The starting design is an 81-residue, three-helix minibinder set against an HD family phosphohydrolase from Erysipelotrichales, possibly a single domain of that protein.

Target sequence: MRKKLNTLMKTMIDYYEGDPKRIQHFIKVASLAKEIASLEDCDKEVMHLVEATGYVHDIGIRKAEKEVGYSTPKLQEEYGPDLAKEMMEKLHFKADFIDRVCFIVGHHHTIKAVDGLDFQIIIEADFLVNAYEDDMPKSAIINARDHFFKTASGIAIINAMFGLDK

Starting binder sequence: DDDDDDDRAEVFFQIANLRRQVRRSRDVLGPAGYNELSYLVDELERLAEDDGEDIDEAFELYDQLEDLLERYERRHRRRRR

Structure prediction before any mutation:
């Protein structure tokens, strides 16, 4: 599994060649998702799943930009799953593992689709990265914590990272 | 109750997505467009924070802002062609 995940990260880096913002974004999301999963005492399978999902969750952006000229959450959810499936099948990930990653990729902008701790961790990790990269106001960060963060570990991290009052 | 909490979670999550899109579209929007859309997203957030307001009004405003942003993106793409 570790070798497949390292190869997946490298494949995603090659996929986004010349785009360091995209590359650093998905590496940071994967890293924070692994940390939250570890602090929540998730098993190795969940930790591997959130790492893989962190790497590929934005895979649909490039296709949306090439075919439509811009990217939206809806387009990312539409284009992402098939691209992630194709990439991960070539790297010989198991079908059930791929299916779960693709489900999360296809719904990662749809909070009501969240149906498990693995998916929730991706929501939180992605927000932590986006909040800094997109220079979000503190009110938006507090609202995220109060309304769609659920893990104790993710809440501790958002408070520490952005200096929020508890 | 739980349904109201789920709707509030959804609207704040969608507001966060919209802020991200506005930020990433800054060059397409230009300074005036960026400031206008950033202000409107702030208004939407204040509307969603008001416990006395109908959450459906927040979703309607969100849809209008998402459509406005998409119009800017389309217009920019056509101009570059």
């Amino acid at each position: 599994m570790r070798k497949k995940l390292n190869t997946l990260m490298k494949t995603m880096i090659d996929y986004y060649e010349g785009d360091p913002k995209r590359i650093q974004h998905f590496i940071k999301v994967a890293s924070l998702a692994k940390e939250i999963a570890s602090l929540e005492d998730c098993d190795k399978e969940v930790m591997h799943l959130v790492e893989a999902t962190g790497y590929v969750h934005d895979i649909g952006i490039r296709k949306a930009e090439k075919e439509v000229g811009y990217s939206t959450p809806k387009l990312q959810e539409e284009y992402g799953p098939d691209l992630a499936k194709e990439m991960m099948e070539k790297l010989h990930f198991k079908a059930d593992f791929i299916d779960r990653v693709c489900f999360i990729v296809g719904h990662h902008h749809t909070i009501k689709a969240v149906d498990g701790l693995d998916f929730q961790i991706i929501i939180e990790a992605d927000f932590l990265v986006n909040a800094y990269e997109d220079d979000m106001p503190k009110s938006a960060i507090i609202n995220a914590r109060d309304h769609f963060f659920k893990t104790a570990s993710g809440i501790a991290i958002i408070n520490a990272m952005f200096g929020l009052d508890k | 109750d739980d349904d109201d909490d789920d709707d509030r979670a959804e609207v704040f999550f969608q507001i966060a997505n919209l802020r991200r899109q506005v930020r990433r579209s800054r060059d397409v929007l230009g300074p005036a467009g960026y400031n206008e859309l950033s202000y409107l997203v702030d208004e939407l957030e204040r509307l969603a924070e008001d416990d006395g307001e109908d959450i459906d009004e927040a979703f309607e405003l969100y849809d209008q802002l998402e459509d406005l942003l998409e119009r800017y993106e389309r217009r920019h793409r056509r101009r570059r062609r």

Helix 1 supplies most of the interface, laying Phe12, Phe13 and Ala16 against a largely nonpolar patch of the target, while its Arg20 and Arg24 reach acidic side chains. Helix 2 meets the target around Asn143, and helix 3 rests on the target loop carrying Tyr70. However plausible they look, all the structures and binding effects here are computed predictions, not measurements.

## Round 1: Gln21Asn

What happens when Gln21Asn shortens an amide side chain on helix 1?

Result: The ranking hardly moves, and the starting design remains the running best. Gln21 rests against the target's Pro73, whereas asparagine only grazes it, and binder Arg77 stops packing against target Val68. Neither contact seems to count for much.

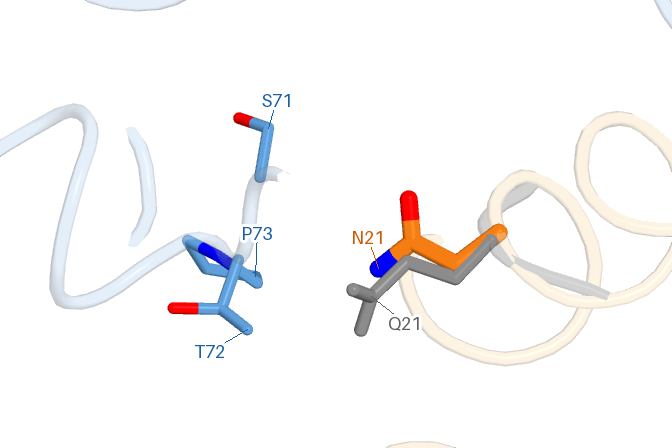
Gln21Asn, with the old side chain in gray, the new one in orange, and target Ser71, Thr72 and Pro73 in blue. These views use one predicted model apiece and draw its polar contacts as dashes; the discussion ignores those that don't recur across predictions.

## Round 2: Ala16Glu

How does the design respond to Ala16Glu, which adds an acid midway along helix 1?

Result: This replacement is expected to reduce affinity greatly and is dropped. Alanine's methyl group sits against target Phe127. Glutamate cannot be placed with confidence, so the reason is an inference: a larger, charged group probably fits poorly in this nonpolar spot.

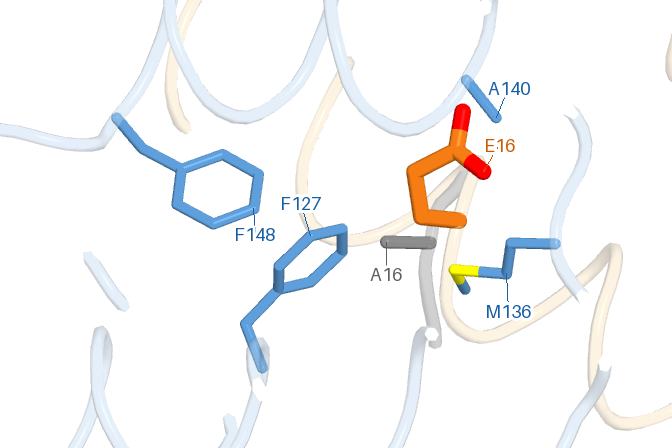
Ala16Glu with target Phe127, Met136, Ala140 and Phe148.

## Round 3: Phe12Ser

What does Phe12Ser do by trading a helix 1 ring for a small polar group?

Result: The design ranks far worse, so Phe12 stays. Its ring lies against target Asn143 and His147, while serine reaches only His147. Binder Ala16 also loses target Phe127, and binder Glu45 loses target Ser139. New contacts from binder Arg20 and Arg23 to target Met136 and Asp135, respectively, do not compensate. The ring may help seat the surrounding interface.

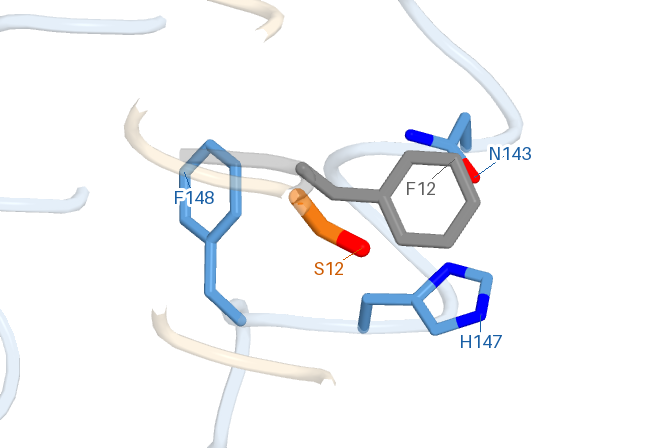
Phe12Ser beside target Asn143, His147 and Phe148.

## Round 4: Arg19Tyr

What follows from Arg19Tyr, which exchanges a helix 1 charge for an aromatic ring?

Result: It is expected to enhance affinity, and this design becomes the running best. Both side chains lie against target Pro137 and Ala140, nonpolar partners that plausibly suit a flat ring better than a flexible, charged arginine. Binder Arg23 also trades packing against target Asp134 for a hydrogen bond to the Asp135 backbone, which may contribute.

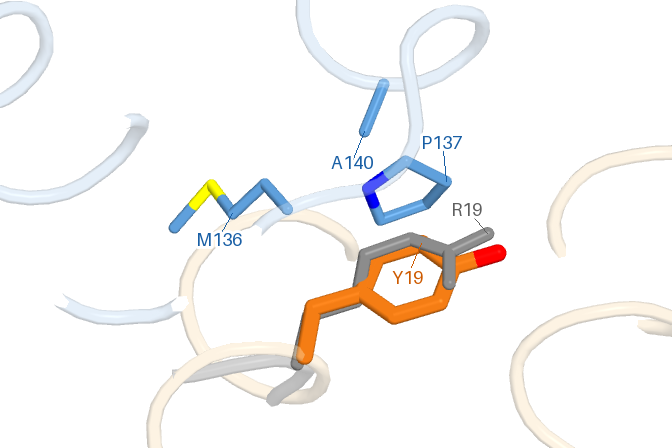
Arg19Tyr with target Met136, Pro137 and Ala140.

## Round 5: Glu70Phe

How does an aromatic ring fare on helix 3, with Glu70Phe?

Result: It ranks about level with the running best and is not kept. Glutamate leans on the target's Tyr70, while phenylalanine leans on the target's Thr72. One contact replaces another, apparently with no net benefit.

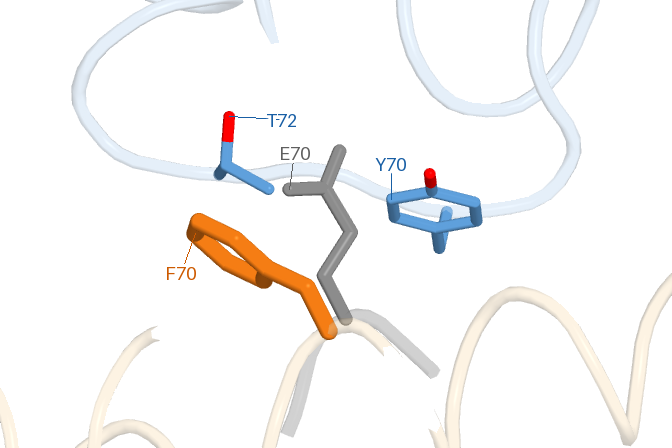
Binder replacement Glu70Phe near target Tyr70 and Thr72.

## Round 6: Asp7Asn

Does it matter if Asp7Asn removes a charge early in helix 1?

Result: Predicted affinity is essentially unchanged, and Asp7 stays. Its salt bridge to target Lys112 becomes a hydrogen bond, while binder Arg23 regains its packing against target Asp134. A neutral polar partner seems to serve the lysine about equally well.

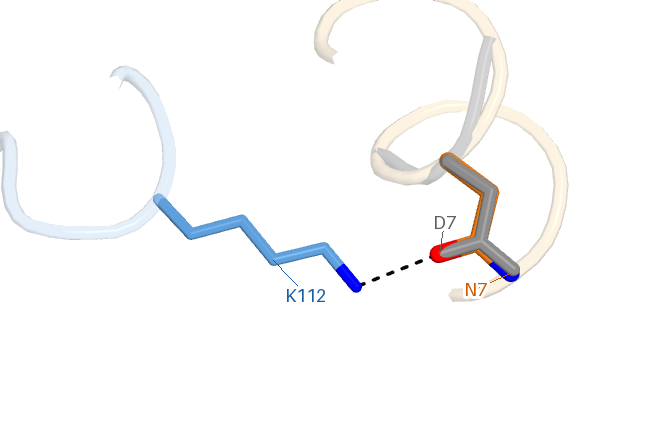
Asp7Asn and target Lys112.

## Round 7: Glu49Ile

What is the effect of Glu49Ile, a branched nonpolar replacement on helix 2?

Result: The variant ranks worse and is set aside. Glutamate both packs against target Asn143 and hydrogen-bonds to it. Isoleucine cannot form that bond and scarcely reaches the asparagine, which probably explains the decline.

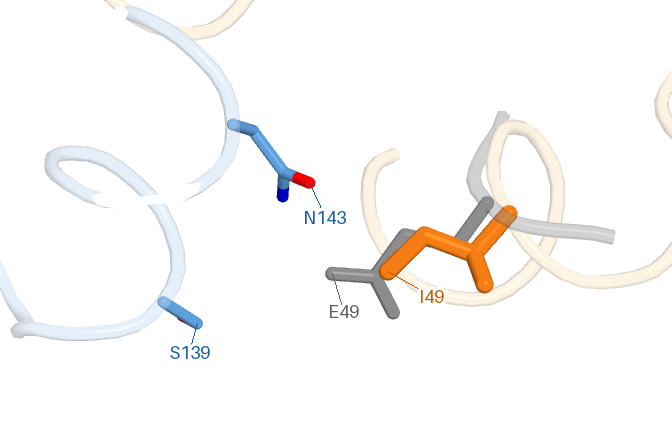
Glu49Ile beside target Ser139 and Asn143.

## Round 8: Arg77Val

What is the effect of Arg77Val, a branched nonpolar replacement on helix 3?

Result: The variant ranks better, so Val77 joins Tyr19 in the running best. Arginine hydrogen-bonds to the backbone of target Val68 and touches Gly69. Valine gives up that bond but nestles against both Gly69 and Tyr70 of the target, suggesting that compact nonpolar packing suits this loop. Elsewhere, binder Arg23 picks up contact with target Asp134.

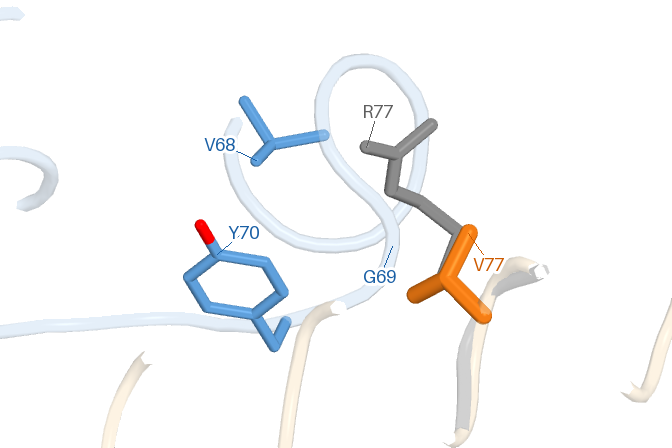
Arg77Val with target Val68, Gly69 and Tyr70.

## Round 9: Asn17Glu

What changes when Asn17Glu puts a longer, acidic side chain on helix 1?

Result: The ranking holds steady, and the replacement is not adopted. Asparagine only brushes target His109, whereas glutamate hydrogen-bonds to it. However, binder Gln14 loses its bond to the same histidine's backbone, so the two changes may cancel.

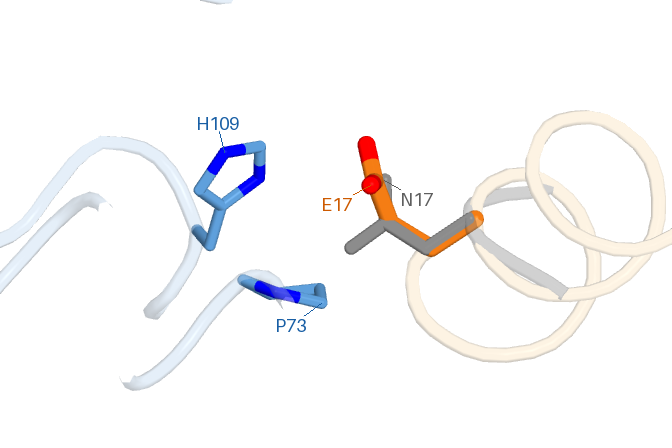
Asn17Glu near target Pro73 and His109.

## Round 10: Glu10Asp

Does shortening a helix 1 acid with Glu10Asp make a difference?

Result: Little change in affinity is expected, and Glu10 remains. Either acid packs against target Ile111 and Lys112, so the extra length appears unnecessary.

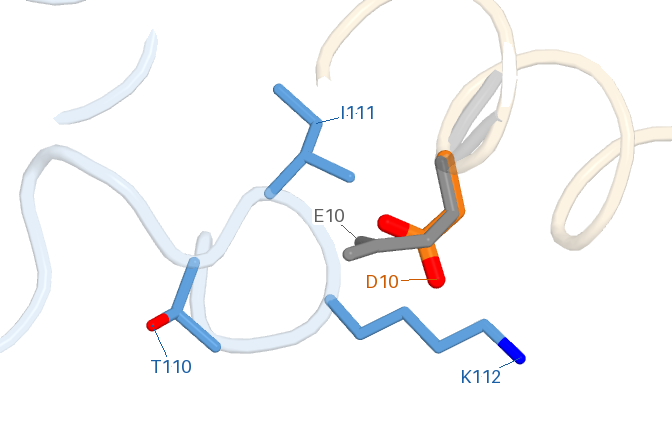
Glu10Asp with target Thr110, Ile111 and Lys112.

## Round 11: Ala9Gly

What comes of Ala9Gly, which strips a methyl group from helix 1?

Result: The two designs rank about equally, leaving the running best as it is. Alanine skims target Ile111, His147 and Phe148, and glycine still skims the latter two. Binder Gln14 loses its bond to the target's His109 backbone. Glycine generally destabilizes helices, but no clear cost appears here.

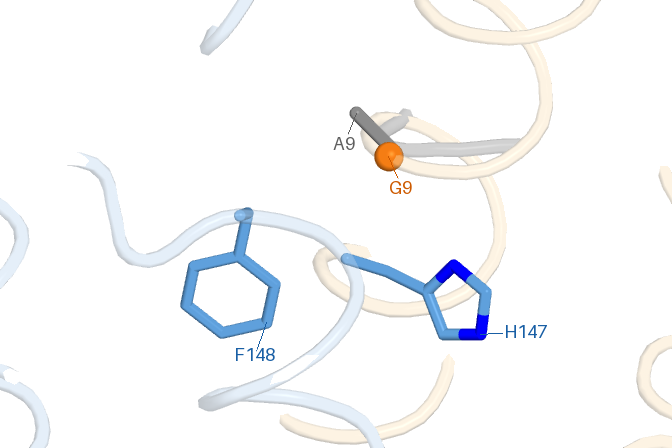
Ala9Gly beside target His147 and Phe148.

## Round 12: Glu66Lys

How does the charge reversal Glu66Lys on helix 3 play out?

Result: It is predicted to be roughly neutral and is not carried forward. Glutamate has only a glancing contact with target Lys74, and lysine finds no lasting partner. The position is probably too peripheral for its charge to matter much.

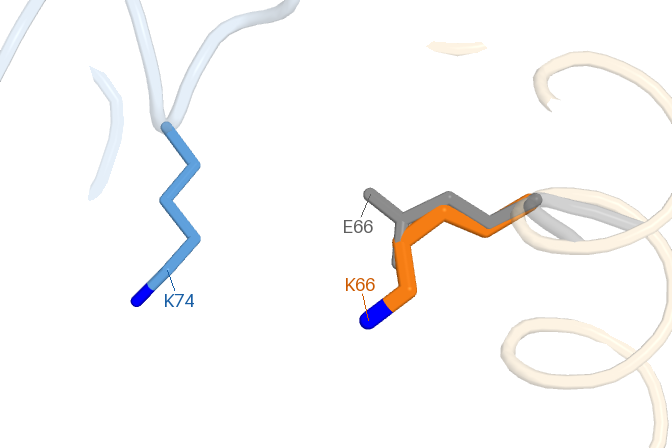
Glu66Lys and target Lys74.

## Round 13: Asp7Asn with Val77

What does Asp7Asn do now that the binder carries Val77?

Result: Once more the ranking is about the same, and aspartate is retained. The salt bridge to target Lys112 again gives way to a hydrogen bond, supporting the idea that this charge is optional.

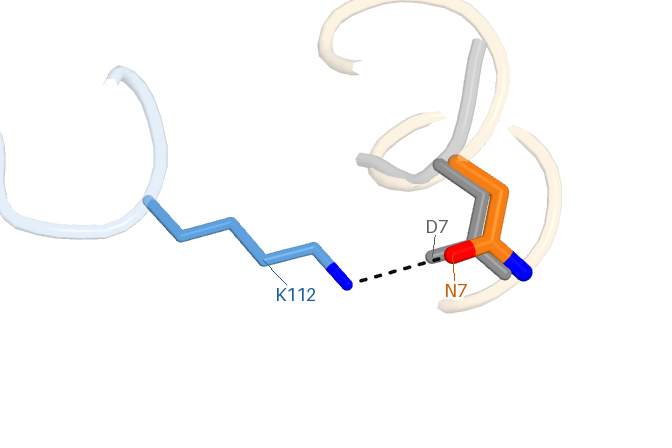
Asp7Asn next to target Lys112.

## Round 14: Arg8Lys

What if Arg8Lys swaps one basic residue for another on helix 1?

Result: Expected affinity stays about where it was, so Arg8 stays too. Lysine settles against target His147, which arginine hardly reaches, while binder Gln14 loses its bond to the target's His109 backbone. These shifts may be minor or may offset each other.

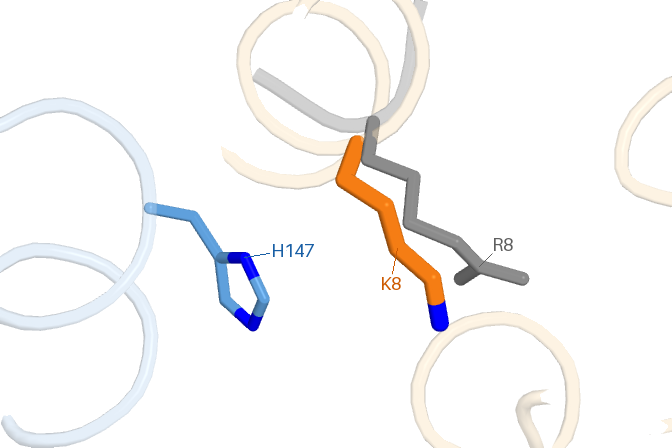
Arg8Lys beside target His147.

## Round 15: Phe13Tyr

What does Phe13Tyr do by adding a hydroxyl to a helix 1 ring?

Result: It ranks roughly even with the running best and is not taken up. Both rings contact target His109, Ile111, Ile123 and Phe148. Tyrosine adds a hydrogen bond to the target backbone at His108, and binder Glu10 adds others at Ile111 and Lys112. The extra bonds may merely repay the cost of taking polar groups out of water.

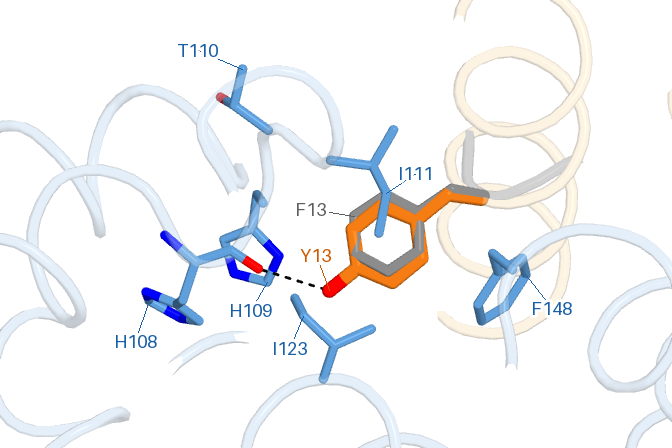
Phe13Tyr among target His108, His109, Thr110, Ile111, Ile123 and Phe148.

## The resulting design

The overall best is Arg19Tyr/Arg77Val, which ranks better than the start and has a confidently predicted interface.

Final binder sequence: DDDDDDDRAEVFFQIANLYRQVRRSRDVLGPAGYNELSYLVDELERLAEDDGEDIDEAFELYDQLEDLLERYERRHVRRRR

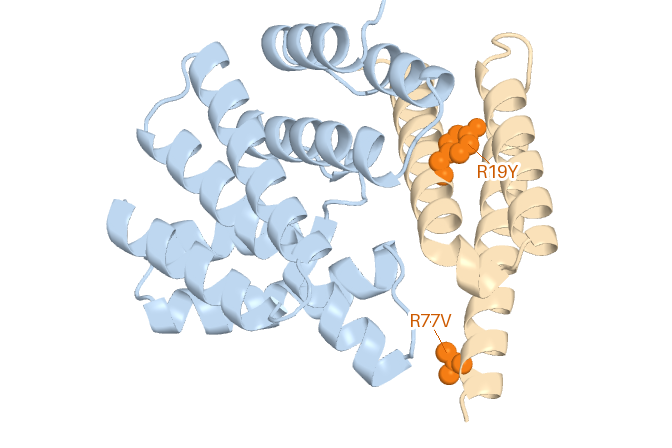
The final complex, with the target in pale blue, the binder in pale orange, and the Arg19Tyr/Arg77Val side chains as orange spheres.

## What this target wants

The predictions favor a nonpolar center on binder helix 1: a large ring at position 12 against target Asn143 and His147, a small alanine at 16 against Phe127, and tyrosine over arginine at 19 against Pro137 and Ala140. At binder position 13, phenylalanine and tyrosine do about equally well. On the other helices, the predictions favor hydrogen-bonding glutamate at 49, facing target Asn143, and compact valine at 77, against target Gly69 and Tyr70.

The modelled interface also keeps salt bridges from binder Arg20 and Arg24 and hydrogen bonds from binder Glu45, though no round tests those positions. The replacements tried at binder positions 7 to 10, 17, 21, 66 and 70 make little difference.

The changes to avoid are a bulky charge at 16, a small polar residue in place of the ring at 12 and, less severely, a nonpolar replacement such as isoleucine at 49. An extra hydrogen bond alone is no reason to expect higher affinity.